The target is a transcriptional regulator of the PadR family.

Target sequence: MENNAQLLKGVLEYCVLRLIEKEPTYGYEIVMQLKQVGFAEISESTLYPLLLRLEQQEKVTVERRPSPKGPSRKYYVITERGTDSLLDFQQEWNRLCGLVEKIFREDRR

Starting antibody Fv, numbered sequentially along each chain: VH: EVQLVESGGGLVQPGGSLRLSCAASGFTSDPRRMNWVRQAPGKGLEWVSWINGNGKHKYYADSVKGRFTISRDNAKNSLSLQMNSLRDEDTAVYYCARNGADGAYFSMAVWGQGTTVTVSS VL: DIQMTQSPSSVSASVGDRVTITCRASQGIYSRLAWYQQKPGKAPKFLIYAASKLQSGVPSRFSGSGSGTDFTLTISSLQPEDFATYYCLQTYNNPYTFGGGTKVEIK

In silico complex, binder last:
């Protein structure tokens, strides 16, 4: 199925934020999780601007954590502003899905 | 140091109403998620409800949904639980609890000493 | 709802013993788990968050481990003040749910 980039813009940021909410994590792991869910074409280069925006908006903070095999990693940790943003998004997403479902309930045959 | 003190507990008949309050002191200006947790006599802990810092989002356990209303007044540093249509199984000690900061954001870090609600005919 | 199953329901132990308490979630909760200690007539005391992080002021004999569905609280050398009931709490999904508790009693 071909994804519309415009449709994804408004949603992907919140998908990333939700993954960080589940557990503090870092960029490579976020890419792998998004691919596992079905965002097959996602890369770290696509993800980095989203993570920067989330940090600038104070929806996440950054912690450096040791790595056994290399340099420390930049872990993203959700903030209260980030959690509130996810709650707002979930309400709006549910509302939007309800509206779209109303339209699609009409027979398209 | 944040301290929490519950009040408003008492004896009430089934079907009655009661309003619990939780006064917070010693915290910073940054509001946190607040919770009500209850413990029936001789039983374990049961989460009842939470409200987020700005009061926009609330969640309830199924056992109290539709009967209890959580609210907060950040200007007064207070949390409330309006309990309507009380039942025998609502008899418990009620604790308010404030979530932590940073890595402890999702955990109830500070607890009050509780207020007792007894529902009996 | 996510069910949290604690075991054992009680344990008898002597001062100095190593005590292990387990908590199992009915579905994966990542590390969104906390541990609390409660003494009779008192409010619960916050011990551990994020499955393994020790809250400030909690003695280092307490430790937590696990992720996903299986979690453990360990007291490496039981002290007299540690006789209490211990609860796990998941905060991954609403409603938040506690385990049934584990009472640690003096032998």
């Amino acid at each position: 199925m071909e994804n519309n980039a415009q449709l994804l813009k408004g949603v992907l940021e919140y998908c990333v934020l939700r993954l960080i909410e589940k557990e503090p994590t870092y960029g490579y792991e976020i890419v792998m999780q998004l691919k596992q869910v079905g965002f097959a074409e996602i890369s770290e280069s696509t993800l980095y601007p989203l993570l920067l925006r989330l940090e600038q908006q104070e929806k996440v903070t950054v912690e450096r954590r040791p790595s056994p095999k290399g340099p420390s990693r930049k872990y993203y940790v959700i903030t209260e502003r980030g959690t509130d943003s996810l709650l707002d998004f979930q309400q709006e997403w549910n509302r939007l899905c309800g509206l779209v479902e109303k339209i699609f309930r009409e027979d398209r045959r | 140091e944040v301290q929490l003190v519950e009040s408003g507990g008492g004896l009430v008949q089934p079907g009655g109403s009661l309003r619990l309050s939780c006064a917070a002191s010693g915290f910073t200006s940054d509001p946190r998620r607040m919770n009500w947790v209850r413990q029936a006599p001789g039983k374990g802990l049961e989460w009842v409800s939470w409200i987020n810092g700005n009061g926009k989002h609330k969640y309830y356990a199924d056992s109290v949904k539709g009967r209890f209303t959580i609210s907060r007044d950040n200007a007064k540093n207070s949390l409330s639980l309006q309990m309507n249509s009380l039942r025998d199984e609502d008899t418990a000690v009620y604790y308010c609890a404030r979530n932590g900061a940073d890595g402890a954001y999702f955990s109830m870090a500070v607890w009050g000493q509780g207020t007792t609600v007894t529902v009996s005919s | 709802d996510i069910q949290m199953t604690q075991s054992p329901s009680s344990v008898s132990a002597s001062v100095g013993d190593r005590v292990t308490i387990t908590c199992r979630a009915s579905q994966g909760i990542y590390s969104r788990l906390a541990w609390y200690q409660q003494k009779p007539g008192k409010a619960p005391k916050f011990l551990i968050y994020a499955a393994s992080k020790l809250q400030s002021g909690v003695p280092s004999r307490f430790s937590g481990s696990g992720s996903g569905t299986d979690f453990t609280l360990t007291i490496s050398s039981l002290q007299p003040e540690d006789f209490a009931t211990y609860y796990c709490l998941q905060t991954y999904n609403n409603p938040y749910t506690f385990g049934g508790g584990t009472k640690v009693e003096i032998k």

Every structure and binding outcome described here comes from computation rather than experiment.

The first candidate, heavy Arg33Asn + light Tyr30Asp, has far lower predicted affinity than the starting design, which serves as the baseline. In the baseline, heavy Arg33 (CDR-H1) grazes target Glu80, Thr83 and Leu87, while light Tyr30 (CDR-L1) rests against target Lys22 and Glu23. The candidate cannot be placed reliably on the target, and neither replacement can be blamed separately.

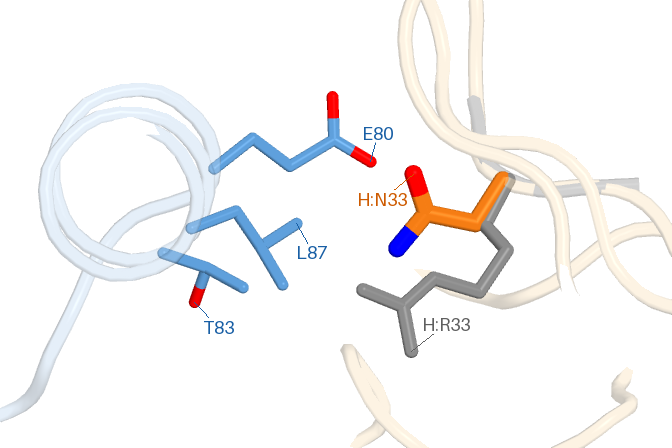
Heavy Arg33Asn is overlaid on the baseline pose near target Glu80, Thr83 and Leu87, with the old side chain gray, the new orange and target residues blue. Throughout, dashed lines are the polar contacts of just the one model drawn; the description keeps to bonds found in a majority of the models.

Heavy Arg33Phe + heavy His57Gln is predicted to be severely damaging. It removes a CDR-H2 histidine that lies against target Leu87 and Gln91 and hydrogen-bonds to Asp88 on the same helix. No dependable model shows what the new side chains do.

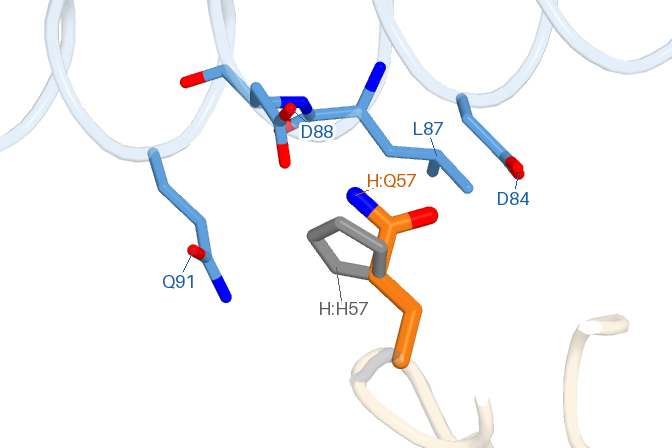
Heavy His57Gln is overlaid on the baseline pose beside target Asp84, Leu87, Asp88 and Gln91.

Heavy Arg33Thr is predicted to be tolerated, and the baseline stands. Threonine keeps only a faint contact with target Glu80, suggesting that the loosely engaged arginine contributes little in this pose.

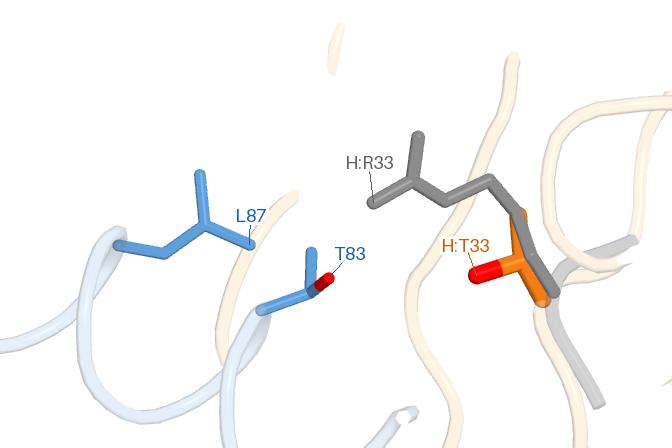
Heavy Arg33Thr appears with target Thr83 and Leu87.

Heavy Tyr105Asn, in CDR-H3, leaves predicted affinity about the same and is not retained. Tyrosine's packing against target Glu80 gives way to a hydrogen bond with the target Ile78 backbone, apparently an even exchange.

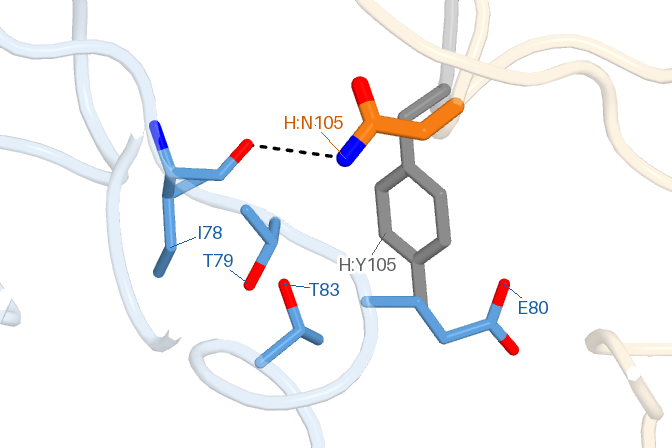
Heavy Tyr105Asn is shown with target Ile78, Thr79, Glu80 and Thr83.

Heavy Arg32Gly + light Ser31Ile is predicted to be tolerated, without displacing the baseline. CDR-H1 loses its salt bridge to target Glu80, and CDR-L1 its faint Ser31 contact with target Glu23. The pose shifts, shedding contacts with target Glu21, Lys22 and Ile78. New hydrogen bonds to Glu80 from heavy Asn99 and Gly103 may compensate.

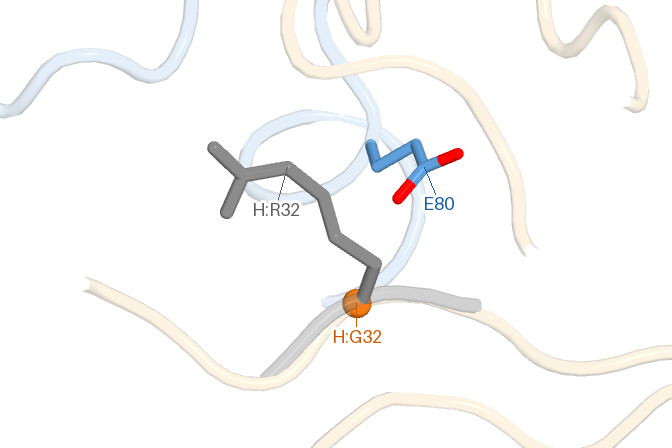
Heavy Arg32Gly is shown near target Glu80, with the old binder overlaid on the new pose.

Heavy Asn54Trp is predicted to impair binding. This CDR-H2 asparagine has no consistent target contact, and the candidate's placement is uncertain, so contacts do not explain the loss.

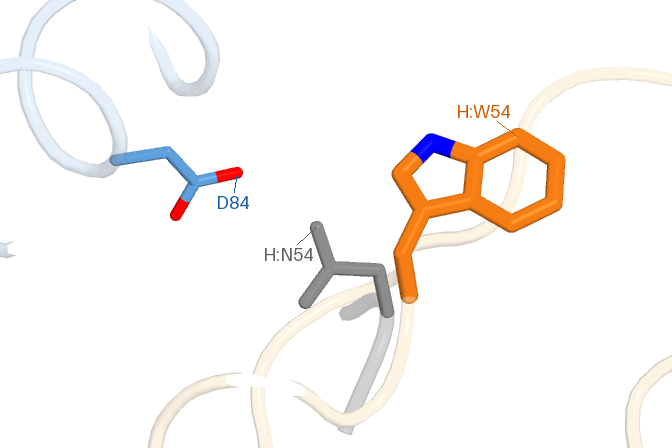
Heavy Asn54Trp appears with target Asp84.

With light Tyr92Arg, in CDR-L3, predicted affinity is essentially unchanged and the baseline stays. Tyrosine only brushes target Arg18 and Lys22, whereas arginine forms a salt bridge with target Glu21. That gain may be offset because the new charge approaches Arg18, and light Arg32 loses its hydrogen bond to the Glu21 backbone.

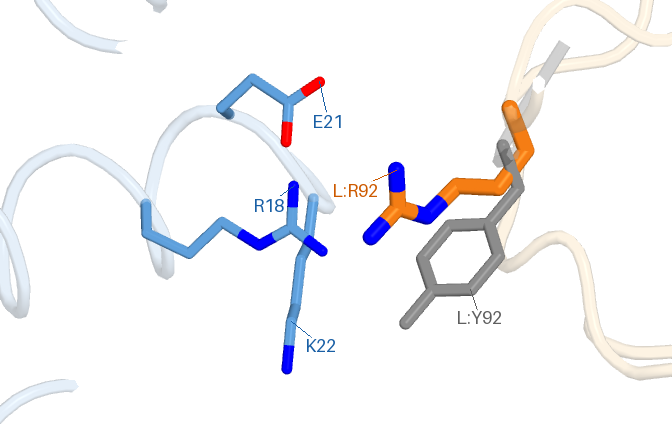
Light Tyr92Arg is shown with target Arg18, Glu21 and Lys22.

Heavy Phe106Asn is predicted to be advantageous and becomes the baseline. The CDR-H3 phenylalanine lies against target Glu21 and Ile78, while asparagine merely grazes target Thr83. The gains appear elsewhere in the loop: heavy Asn99 hydrogen-bonds to target Glu80, and heavy Asp102 meets target Thr79 and bonds to the Glu80 backbone. Removing the bulky ring plausibly lets the loop settle against this segment.

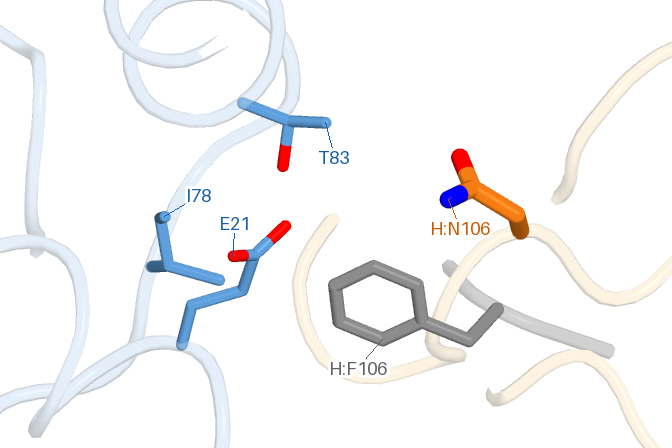
Heavy Phe106Asn appears with target Glu21, Ile78 and Thr83.

Heavy Asn106Pro + light Tyr92Arg is predicted to improve binding, and both replacements enter the baseline. In a shifted pose, proline sits against target Glu80, and light Arg92 trades tyrosine's glancing contact with target Arg18 for a hydrogen bond to the target Lys22 backbone. Heavy Arg33 takes over the Glu80 salt bridge from heavy Arg32, and heavy Asp30 pairs with target Arg81. Proline may stiffen CDR-H3 usefully, but its contribution is not isolated.

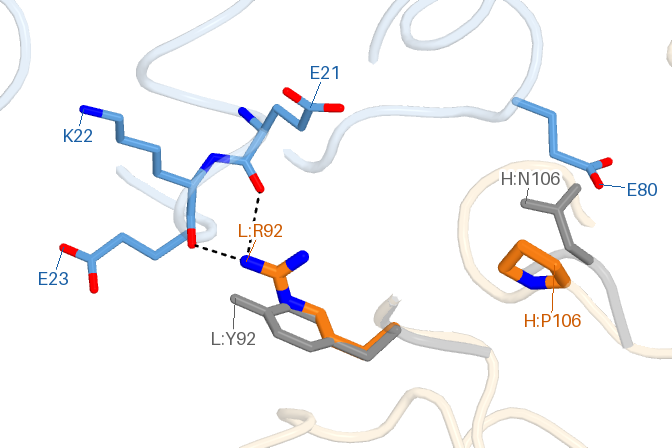
Light Tyr92Arg + heavy Asn106Pro is shown with target Glu21, Lys22, Glu23 and Glu80, with the old binder overlaid on the new pose.

For heavy Asn52Lys + heavy Gly103Arg, predicted affinity is far lower. In the baseline, heavy Asn52 (CDR-H2) contacts and hydrogen-bonds to target Asp84, and heavy Gly103 (CDR-H3) bonds backbone to backbone with target Glu80. Long side chains may not fit these close approaches despite their complementary charge, although no reliable pose is available to confirm this.

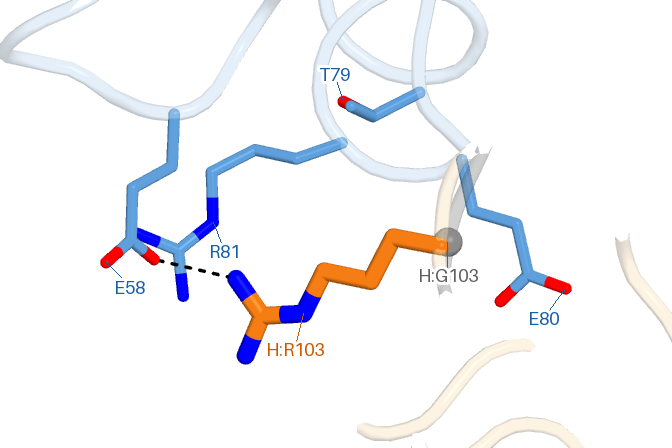
Heavy Gly103Arg appears with target Glu58, Thr79, Glu80 and Arg81.

Heavy His57Tyr + heavy Tyr105Lys is predicted to be damaging. Heavy Tyr57 preserves contact with target Leu87 and hydrogen bonding to Asp88, but not histidine's contact with Asp84. Heavy Lys105 abandons tyrosine's packing and hydrogen bond with target Glu63, and heavy Arg33 loses its salt bridge to target Glu80. A new bridge from light Lys53 to Glu63 seems insufficient compensation.

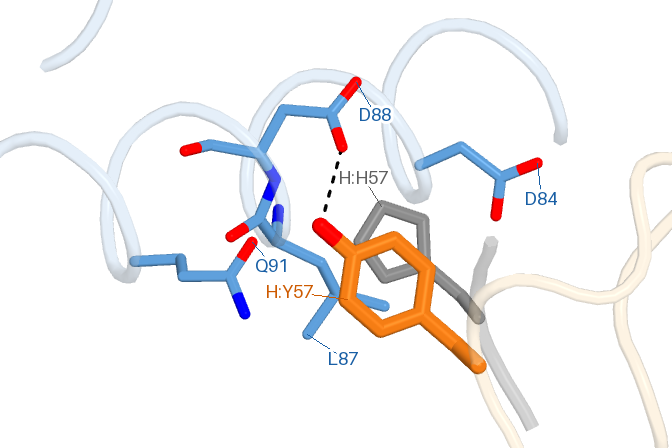
Heavy His57Tyr is shown with target Asp84, Leu87, Asp88 and Gln91.

Heavy Asp30Trp + heavy His57Arg is predicted to impair binding sharply. Tryptophan in CDR-H1 forfeits the salt bridge to target Arg81 and finds no lasting partner. Arginine stays against target Asp84 and Leu87, pairs with Asp88 and hydrogen-bonds to Gln91. The contacts point toward the lost aspartate, though either replacement could be responsible.

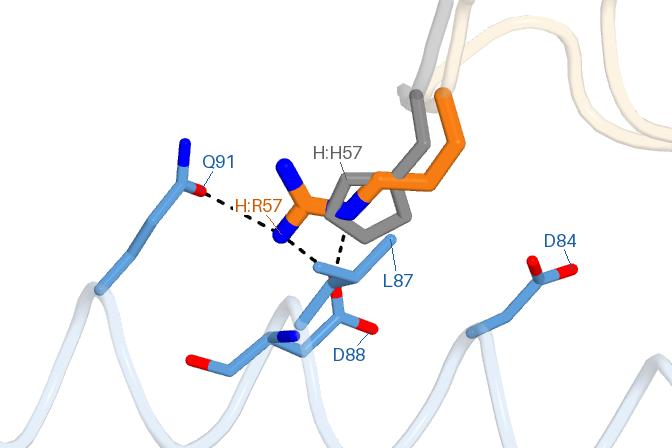
Heavy His57Arg appears with target Asp84, Leu87, Asp88 and Gln91.

With heavy Pro31Asp + light Tyr30Ile, predicted affinity is higher, and the pair is carried forward. Where the CDR-H1 proline makes no regular contact, aspartate takes over the salt bridge to target Arg81 from heavy Asp30. Isoleucine retains tyrosine's packing against target Glu23 and Pro24 but loses its hydrogen bond to the Lys22 backbone. A better-placed salt bridge might explain the gain, but the two effects are not separated.

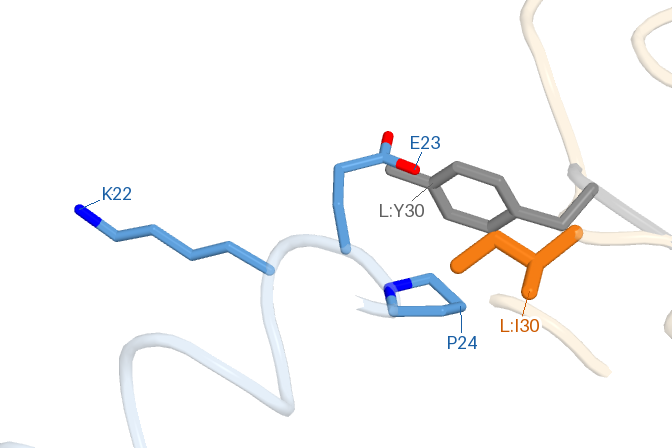
Light Tyr30Ile is shown with target Lys22, Glu23 and Pro24.

Heavy Ala104Ile, in CDR-H3, is predicted to be strongly damaging. Alanine fits against target Val77, whereas isoleucine meets Thr61 on another target strand. Heavy Arg33 gains a hydrogen bond to target Thr83, but heavy Asn52 and His57 lose interactions with target Asp84, and heavy Pro106 leaves target Glu80. The added bulk appears to disturb the fit well beyond its own position.

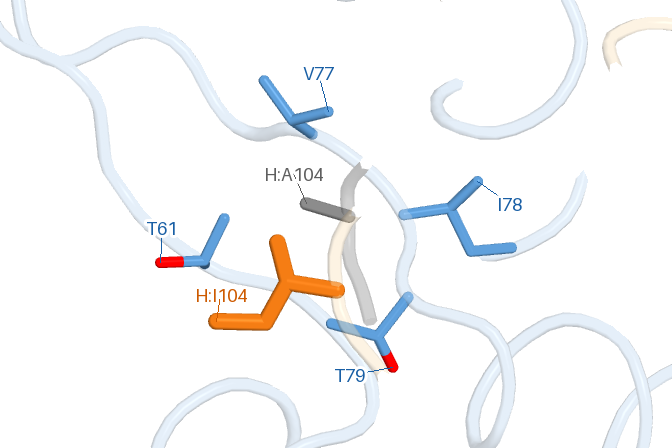
Heavy Ala104Ile appears with target Thr61, Val77, Ile78 and Thr79.

Heavy Asn99Asp gives lower predicted affinity. The CDR-H3 amide that hydrogen-bonds to target Glu80 becomes a carboxylate beside that acid. Because the two side chains are similar in size, the lost donor and charge repulsion are the likely causes.

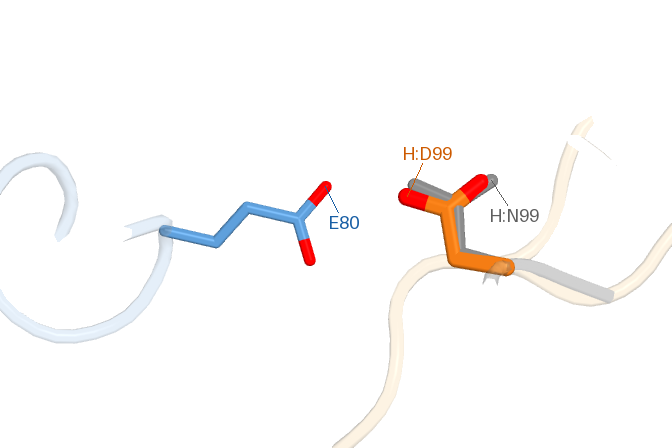
Heavy Asn99Asp is shown beside target Glu80.

Heavy Arg33Lys + heavy His57Thr is predicted to impair binding greatly. In this baseline, heavy Arg33 bridges both target Glu80 and Asp84, while heavy His57 engages target Asp84, Leu87 and Asp88. Lysine lacks arginine's broad guanidinium group and threonine lacks histidine's reach, so both networks may suffer, but the candidate yields no trustworthy pose.

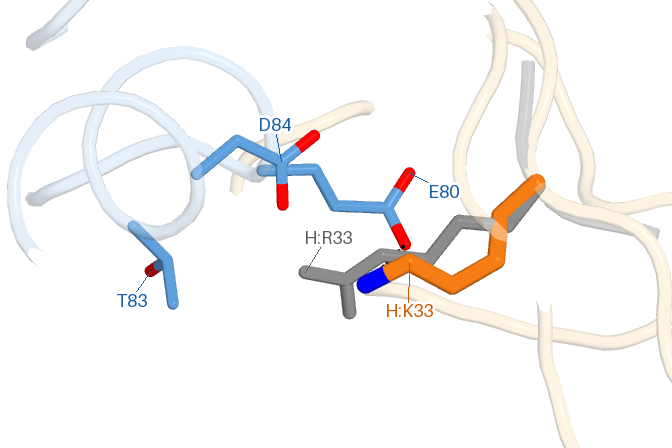
Heavy Arg33Lys is overlaid on the baseline pose near target Glu80, Thr83 and Asp84.

For heavy Tyr59Leu + light Arg32Met, predicted affinity is lower. Leucine in CDR-H2 loses a marginal contact with target Leu87. Methionine in CDR-L1 only skims target Val77, where arginine hydrogen-bonds to the target Ile78 backbone. These losses seem to outweigh a new bond from light Arg92 to the target Glu21 backbone.

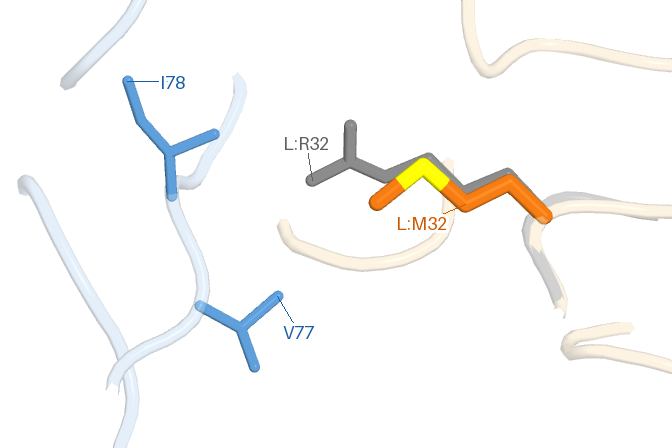
Light Arg32Met appears with target Val77 and Ile78.

Heavy Pro106His is predicted to be highly damaging. Histidine still lies against target Glu80, and some contacts form elsewhere. However, heavy Arg33 exchanges its Glu80 salt bridge for a backbone hydrogen bond, heavy His57 leaves target Asp84, and light Arg32 loses its bond to target Ile78. As with phenylalanine, an aromatic ring here may compromise the surrounding contacts.

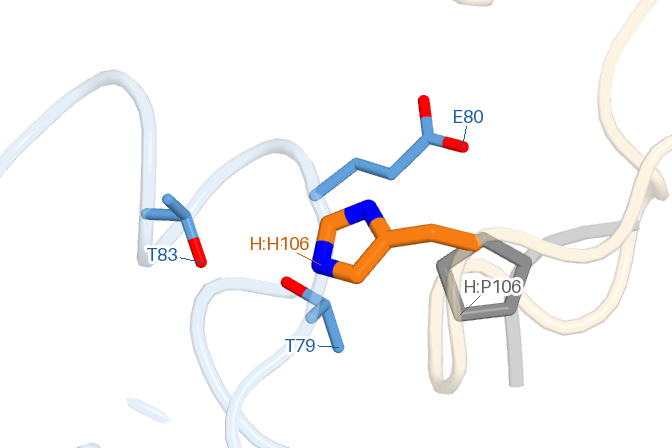
Heavy Pro106His is shown with target Thr79, Glu80 and Thr83.

The best design overall carries heavy Pro31Asp + heavy Phe106Pro + light Tyr30Ile + light Tyr92Arg. Its predicted affinity is far higher than that of the start, and its interface is modelled with confidence.

Final sequence: VH: EVQLVESGGGLVQPGGSLRLSCAASGFTSDDRRMNWVRQAPGKGLEWVSWINGNGKHKYYADSVKGRFTISRDNAKNSLSLQMNSLRDEDTAVYYCARNGADGAYPSMAVWGQGTTVTVSS VL: DIQMTQSPSSVSASVGDRVTITCRASQGIISRLAWYQQKPGKAPKFLIYAASKLQSGVPSRFSGSGSGTDFTLTISSLQPEDFATYYCLQTRNNPYTFGGGTKVEIK

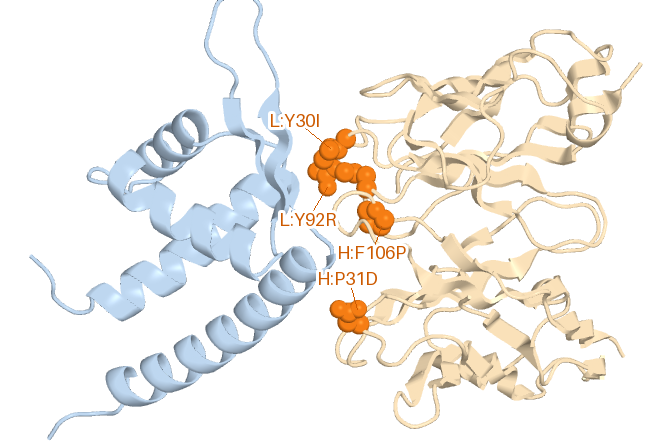
The whole final complex shows the target in pale blue and the binder in pale orange, with side chains that differ from the start as orange spheres.

The predictions favor a binder that complements the target's largely acidic helix from Glu80 to Asp88. On the heavy chain, this means positive charges at Arg33 (for target Glu80 and Asp84) and Lys56 (for target Asp88), hydrogen-bonding groups at Asn52, His57 and Asn99, and an acid at position 31 facing target Arg81. CDR-H3 is favored with compact residues at heavy Gly103, Ala104 and Pro106, while heavy Tyr105 reaches target Glu63. The light chain supplies nonpolar Ile30 against target Glu23 and Pro24, and arginines at 32 and 92 that hydrogen-bond to the target backbone.

The clearest predicted liabilities are bulk at heavy 104, aromatic rings at heavy 106, an acid at heavy 99 and tryptophan at heavy 54. Keeping heavy His57 also appears prudent, although its replacements are only examined alongside a second change.